# Mutating a nanobody against a Sphingobacterium Fur family regulator

The starting design was a 113-residue nanobody set against a Fur family transcriptional regulator from Sphingobacterium, possibly a single domain of it.

Target: MEHMRIALQEDIHRLLQDYCIEQQLQYSRKRHIILDQILLQKDWIDAVDLWISMKRTVSVSCIYQTLRLFVSAGIVEKKMKEDRTKLFRIAIKPD

Starting nanobody: QVQLQESGGGLVQAGGSLRLSCAASGNLNSLAAVGWYRQAPGKEREFVAAIFRGGPTLYADSVKGRFTISRDNAKNTVYLQMNSLKPEDTAVYYCASLSGDYWGQGTQVTVSS

A model of the two together, with the target as the first chain:
Amino acid sequence: MEHMRIALQEDIHRLLQDYCIEQQLQYSRKRHIILDQILLQKDWIDAVDLWISMKRTVSVSCIYQTLRLFVSAGIVEKKMKEDRTKLFRIAIKPD
Amino acid sequence: QVQLQESGGGLVQAGGSLRLSCAASGNLNSLAAVGWYRQAPGKEREFVAAIFRGGPTLYADSVKGRFTISRDNAKNTVYLQMNSLKPEDTAVYYCASLSGDYWGQGTQVTVSS
């Protein structure tokens, strides 16, 4: 299972790199790091909590822009809580 | 709410081809990613292929180069083209959202030698 998860992560990075090329966008180091962090989450997370989990090493604005890109690619899902907070998770559920 | 229905399964000789279809009763594009899983008797369900809303595709190593997933948004349908079929591909194939929220009922694929 751990081996399959590592291979899947590399495939998702390659998918996003290809998507960014197609959209004439950069798959920056910051976007790479944001994907790595969201892949570690076990459940839905909001952008502020993701930012805190990354020890605030990238701006909240960069996280929102990157999450929007991931949603358009279909790699990340978005939903809204009752208090209108946006939540995000990786779209692939291995089991 | 989206309902998924598979079709196109059947019996085929090794080396042959089949195309599976997954028709959605709701808006297919509302799903972030749709794909195919398969389950052989006595084995765990395994990932086969996926297509993401943005267009990227992903394949299990065991099917790369032989299977192709595609989407026709006008027909609200996802396809799995299976070429160079092997007896090891024998399974019930399920169309599903990759979130796990929506599953079809499955279609049997049997590859004989």
């Amino acid at each position: 299972m751990e081996h399959m998860r590592i291979a899947l992560q590399e495939d998702i990075h390659r998918l996003l790199q290809d998507y960014c090329i197609e959209q004439q966008l950069q798959y920056s180091r910051k976007r790479h790091i944001i994907l790595d962090q969201i892949l570690l989450q076990k459940d839905w997370i909001d952008a502020v909590d993701l930012w805190i989990s990354m020890k605030r090493t990238v701006s909240v604005s960069c996280i929102y822009q990157t999450l929007r890109l991931f949603v358009s690619a279909g790699i990340v899902e978005k939903k809204m809580k009752e208090d209108r907070t946006k939540l995000f998770r990786i779209a692939i559920k291995p089991d | 709410q989206v309902q998924l229905q598979e079709s196109g399964g059947g019996l085929v000789q090794a080396g042959g081809s089949l195309r599976l279809s997954c028709a959605a009763s709701g808006n297919l594009n509302s799903l972030a990613a749709v794909g195919w899983y398969r389950q052989a008797p006595g084995k765990e369900r395994e990932f086969v292929a996926a297509i993401f809303r943005g267009g990227p595709t992903l394949y299990a190593d065991s099917v790369k180069g032989r299977f192709t997933i595609s989407r026709d948004n006008a027909k609200n349908t996802v396809y799995l083209q299976m070429n160079s079929l092997k007896p090891e591909d024998t399974a019930v194939y399920y169309c599903a959202s990759l979130s796990g929220d929506y599953w079809g009922q499955g279609t049997q694929v049997t590859v004989s030698s």

Numbering is sequential along each chain rather than by an antibody scheme. In CDR2, Phe52 rested on target Leu15, Ile75 and Ile92, Pro56 and Leu58 lay along a target helix, and Arg53 and Gly54 hydrogen-bonded to the backbone of target Val71 and Ala73. CDR3 made backbone hydrogen bonds with target Ala91 and Lys93, and its Asp101 formed a salt bridge with target Arg89.

All structures and outcomes here were computed from models of the interface, not measured. Each step mutated the parent sequence, the best nanobody up to that point, and was compared with it.

## Step 1: G54R and S99A

G54R with S99A decreased predicted affinity, and both were dropped. Gly54 and Ser99 had made backbone hydrogen bonds with target Ala73 and Ala91, respectively. The variant had no reliable pose, so the cause was unclear.

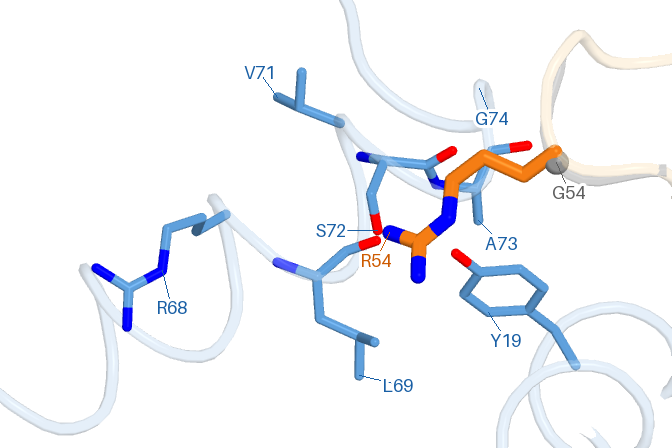
G54R, overlaid on the parent's pose near target Tyr19, Ser72 and Ala73, with the old side chain gray, the new one orange and target residues blue. Dashes in these pictures mark polar contacts in a single prediction; the text follows the consensus of the predictions, so the two can differ.

## Step 2: G54R and L98G

Pairing G54R with L98G increased predicted affinity greatly, giving a new parent sequence. Arg54 hydrogen-bonded to the backbone of target Ser72 and lay against Ala73. Gly98 gave up leucine's contact with target Ile92 but kept the backbone bond to Lys93. Framework Phe47 gained target Leu8 and Ile92, while Arg53 lost its bond. Since G54R also appeared in step 1, removing bulk at 98 may have let the nanobody settle differently.

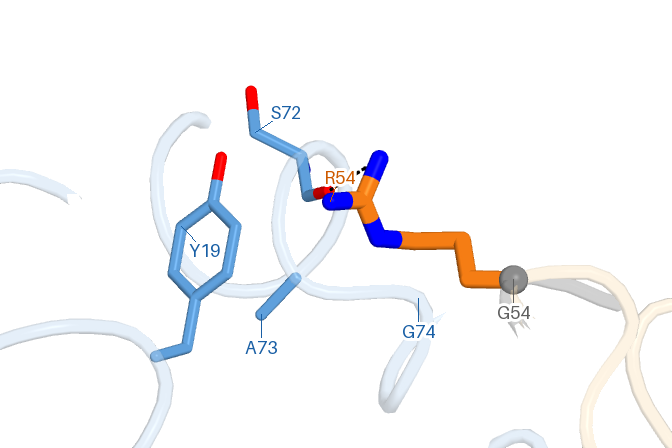
G54R near target Tyr19, Ser72 and Ala73, with the old binder overlaid on the new pose.

## Step 3: L58I and S99A

Predicted affinity increased with L58I and S99A, and both were kept. Ile58 covered target Leu8, Asp11 and Leu15, as leucine had. Ala99 retained contact with target Arg89 and the backbone bond to Ala91 but lost a bond to Lys93, whose backbone now bonded to framework Tyr37. These modest changes did not clearly explain the gain.

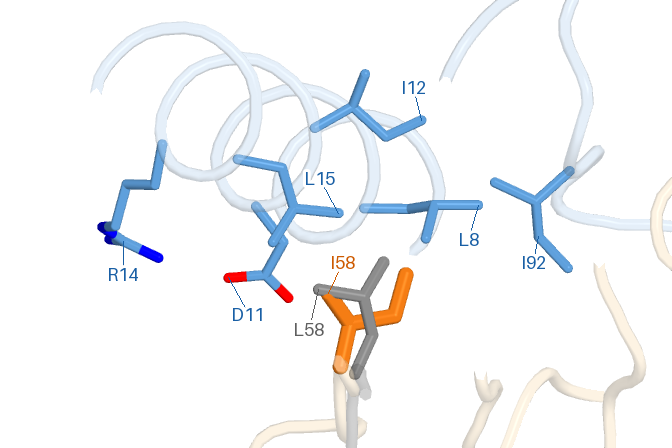
L58I beside target Leu8, Asp11 and Leu15.

## Step 4: A32N and I58N

A32N and I58N caused a large decrease in predicted affinity, leaving no trustworthy pose. Ala32, in CDR1, had touched target Glu77. Polar asparagine at 58 probably suited the target's leucines poorly, though either mutation could have been responsible.

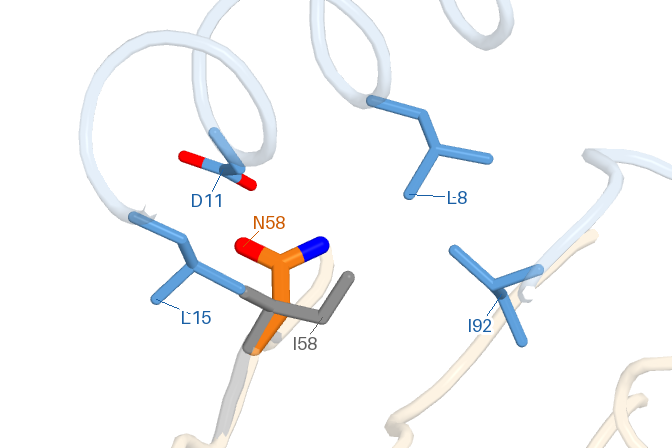
I58N overlaid on the parent's pose near target Leu8, Asp11 and Leu15.

## Step 5: A33P and F52I

With A33P and F52I, predicted affinity decreased sharply and the binding position became uncertain. Ala33 had only grazed target Ala91. Proline may have strained CDR1, and isoleucine may have underfilled the hydrophobic patch beneath Phe52.

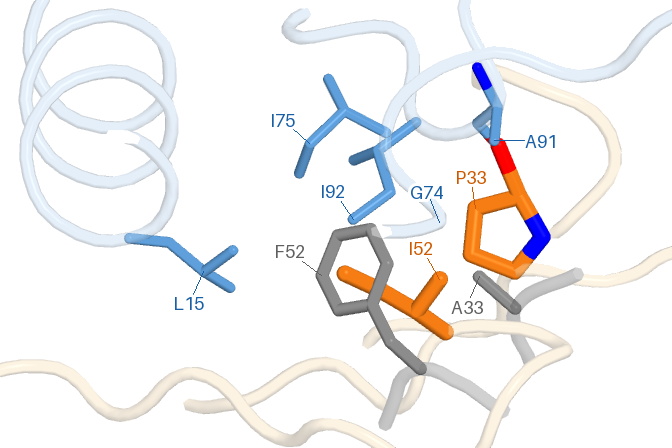
F52I and A33P near target Leu15, Ile75, Ala91 and Ile92.

## Step 6: A32V, A33F and T57I

Combining A32V, A33F and T57I decreased predicted affinity steeply, without a dependable pose. Thr57 had no consistent target contact, so crowding where the two alanines faced target Glu77 and Ala91 seemed the likelier cause.

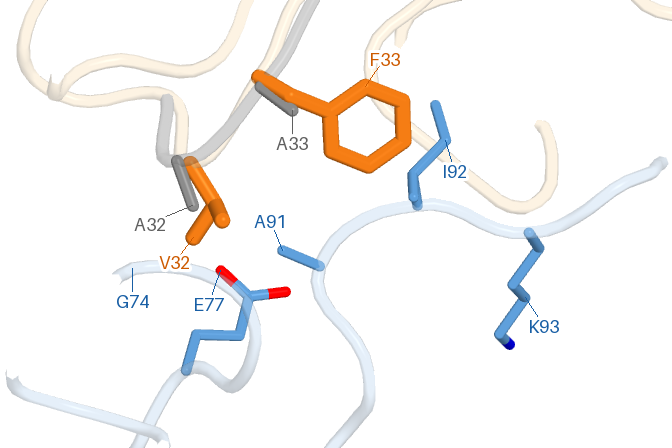
A32V and A33F overlaid on the parent's pose near target Glu77 and Ala91.

## Step 7: A32I and G98L

A32I with G98L brought a large decrease in predicted affinity, and the variant could not be placed reliably. Both added bulk, beside target Glu77 and at the backbone bond to Lys93. Restoring leucine may have undone the fit gained in step 2.

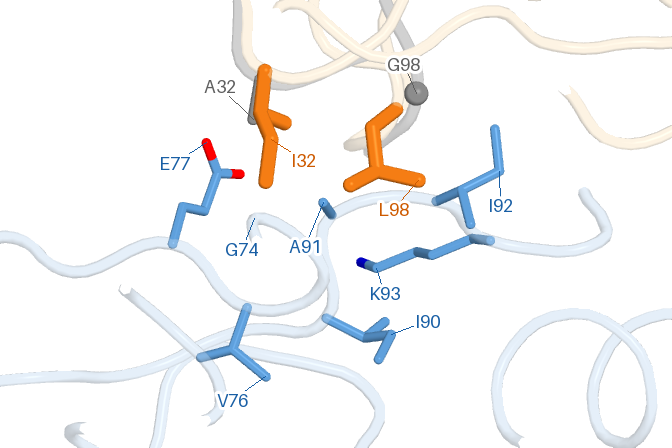
A32I and G98L overlaid on the parent's pose near target Glu77, Ile92 and Lys93.

## Step 8: T57S and D101L

Predicted affinity decreased greatly after T57S and D101L, and no clear pose emerged. Thr57 had made no lasting contact, whereas Asp101 had paired with target Arg89. Leucine cannot form that salt bridge, making it the stronger suspect.

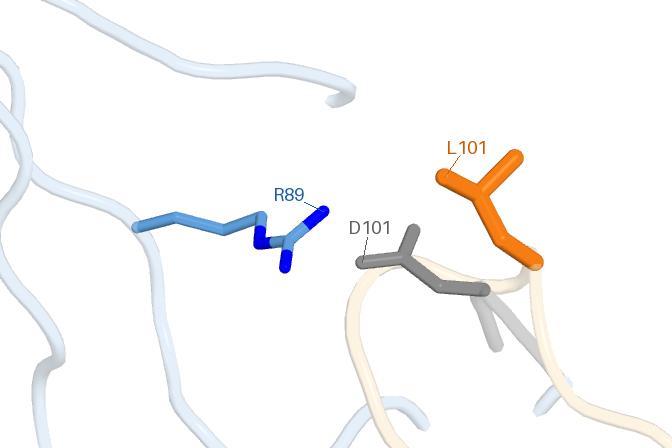
D101L overlaid on the parent's pose beside target Arg89.

## Step 9: F52R and I58N

F52R and I58N decreased predicted affinity heavily, leaving the pose unresolved. Both original side chains had covered target Leu15. Burying a charge and an amide on that nonpolar surface was probably costly.

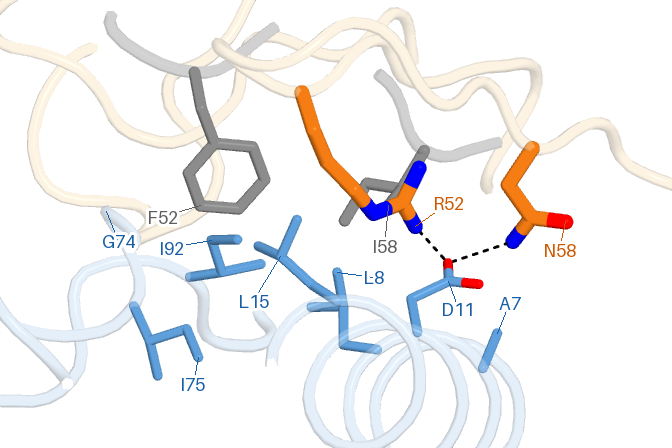
F52R and I58N near target Leu8, Leu15, Ile75 and Ile92.

## Step 10: A32K and D101F

A large decrease in predicted affinity followed A32K and D101F, with no credible pose. Lysine might have complemented target Glu77, but any benefit was apparently outweighed by its size or by losing the Asp101 salt bridge.

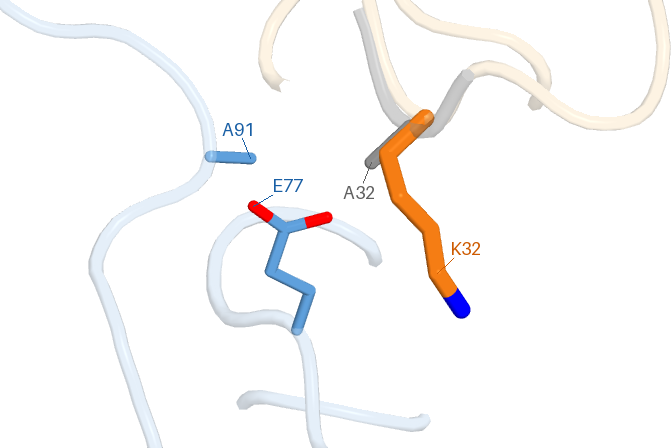
A32K overlaid on the parent's pose near target Glu77 and Ala91.

## Step 11: F52L, G98T and A99V

Together, F52L, G98T and A99V decreased predicted affinity sharply, and the pose was uncertain. They removed the ring from the hydrophobic patch and added branched side chains where CDR3 had bonded to the backbone of target Ala91 and Lys93. Either could have spoiled the fit.

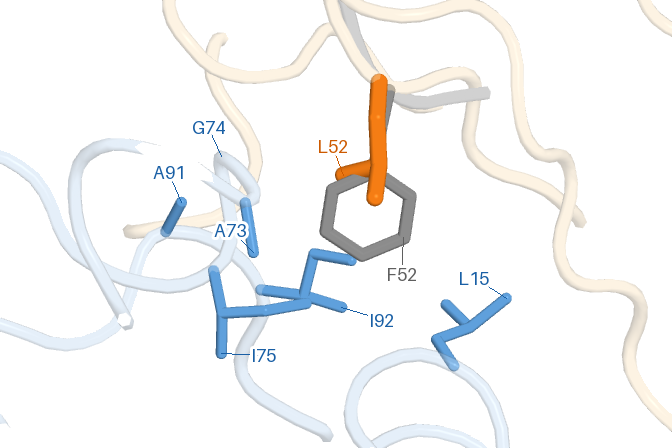
F52L near target Leu15, Ile75 and Ile92.

## Step 12: A50N, F52T and Y59I

Predicted affinity decreased greatly with A50N, F52T and Y59I. Asn50 still met target Ile92, and Ile59 stayed marginal at Asp11. Thr52, however, only brushed target Leu15, Gly74 and Ile92, and Phe47 lost Ile92. This suggested that threonine was too small for the patch.

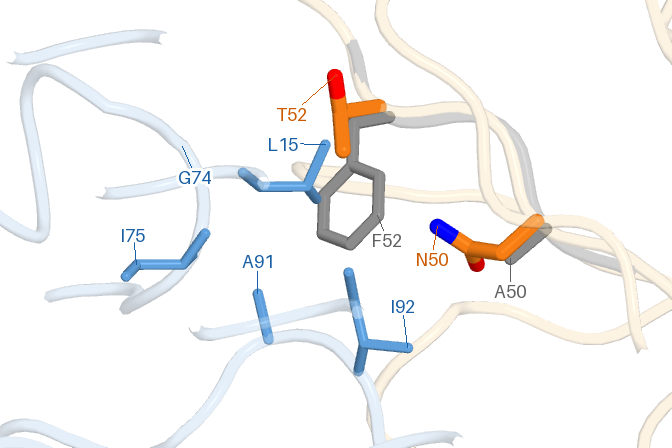
F52T and A50N near target Leu15, Ile75 and Ile92.

## Step 13: Y59F and G98V

Y59F with G98V decreased predicted affinity, so the parent sequence from step 3 remained. Phe59 skimmed target Asp11, as tyrosine had. Val98 packed against target Trp44, Glu77, Arg89 and Ala91 but lost the backbone bond to Lys93. The added packing perhaps came at the cost of displacing CDR3.

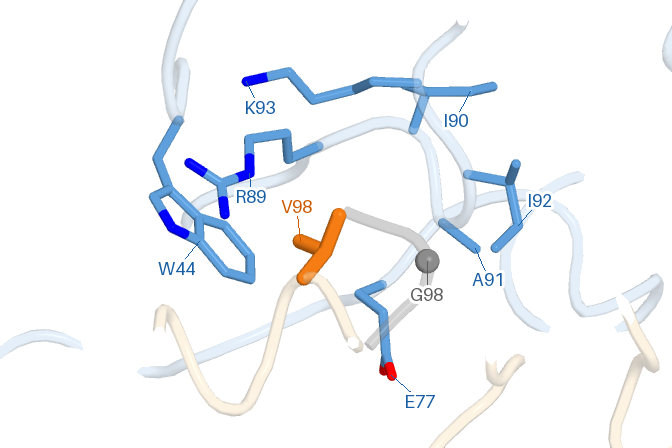
G98V near target Trp44, Glu77, Arg89 and Ala91, with the old binder overlaid on the new pose.

## Step 14: A33L and R54M

A33L and R54M produced a steep decrease in predicted affinity and no reliable pose. In this parent, Arg54 lay against target Tyr19 and Ala73 and formed a salt bridge with Glu22. Methionine lacked that charge, and Leu33 may have crowded target Ala91.

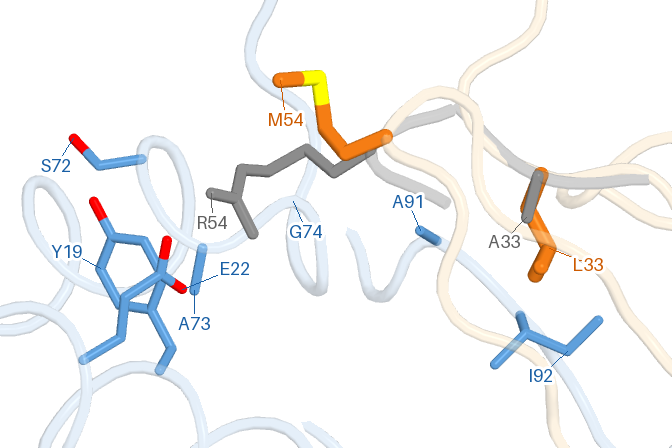
R54M and A33L overlaid on the parent's pose near target Tyr19, Glu22 and Ala91.

## Step 15: G98S, G100Y and Y102K

G98S, G100Y and Y102K increased predicted affinity, and the variant became the parent sequence. Ser98 traded glycine's bond to target Lys93 for hydrogen bonds with Arg89 and the Ile90 backbone, and packed against Ala91 and Ile92. Position 100, previously without steady contact, now bonded to Lys93 through its backbone, while 102 still had no regular partner. Ala99 lost target Arg89 and Ala91, but Ala32 gained a backbone bond to Glu77. CDR3 appeared to have shifted along the target, though no single mutation could be credited.

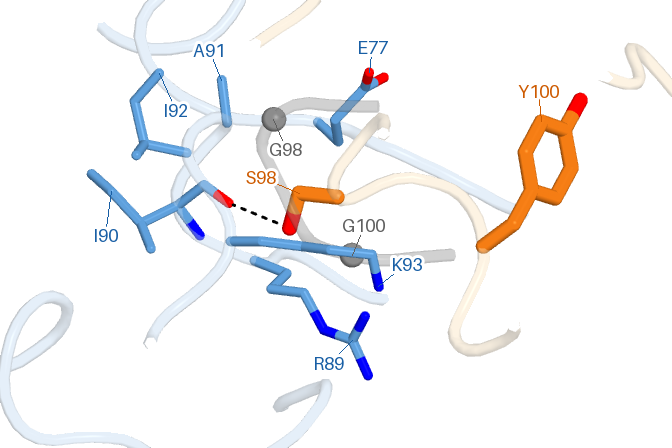
G98S and G100Y near target Arg89, Ile90 and Lys93, with the old binder overlaid on the new pose.

## Step 16: S98R and A99F

Predicted affinity decreased greatly with S98R and A99F, and the variant had no convincing pose. Ser98 had nestled against target Arg89 through Ile92, and Ala99 against Glu77. The replacements were probably too large, and Arg98 may also have repelled target Arg89.

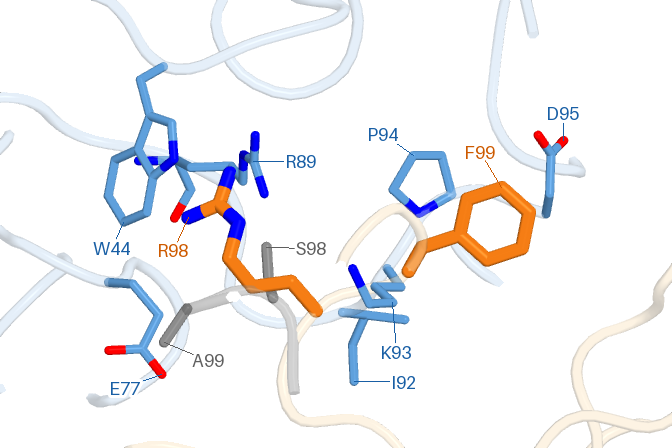
S98R and A99F overlaid on the parent's pose near target Trp44, Glu77 and Arg89.

## Step 17: R54Y and S97W

R54Y with S97W led to a large decrease in predicted affinity, and both were discarded. Tyr54 lost target Tyr19 and the Glu22 salt bridge, only grazing Ala73. Trp97 pressed on target Glu77, which serine had hardly reached, while Ala32 lost its hold there. Both lost charge pairing and displacement of CDR1 were plausible causes.

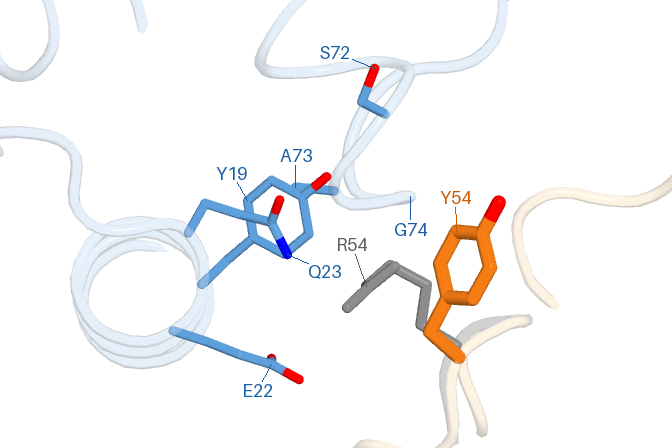
R54Y near target Tyr19, Glu22 and Ala73.

## The final design and what the target favors

The best design came from step 15 and carried G54R, L58I, L98S, S99A, G100Y and Y102K relative to the start. Its predicted affinity was greatly increased, and its interface was modelled with confidence.

Final nanobody: QVQLQESGGGLVQAGGSLRLSCAASGNLNSLAAVGWYRQAPGKEREFVAAIFRRGPTIYADSVKGRFTISRDNAKNTVYLQMNSLKPEDTAVYYCASSAYDKWGQGTQVTVSS

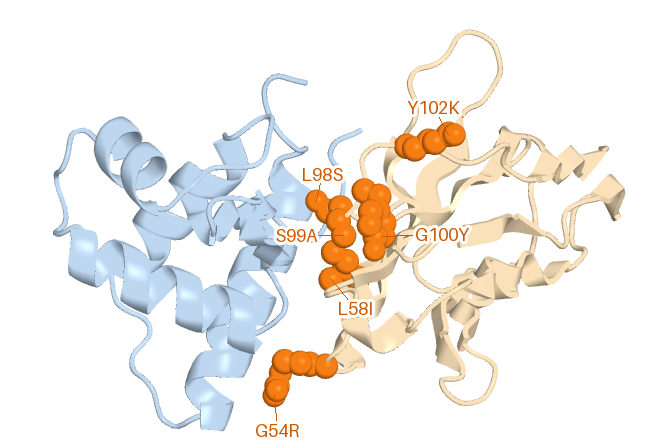
The final complex, with the target pale blue, the binder pale orange and side chains differing from the start as orange spheres.

The predictions favored hydrophobic cover over target Leu8, Leu15, Ile75 and Ile92, supplied by the binder's Phe47, Phe52 and Ile58. Around it, they favored complementary charges: Arg54 for target Glu22 and Asp101 for target Arg89. Along target Arg89 through Lys93, they favored close backbone hydrogen bonding by CDR3, with a small residue such as serine or glycine at binder position 98 and framework Tyr37 meeting Lys93.

The predictions disfavored replacing Phe52, making position 58 polar, neutralizing 54 or 101, and adding bulk at 32, 33 or 97 through 99. Because every step combined mutations, these preferences remained inferences rather than isolated effects.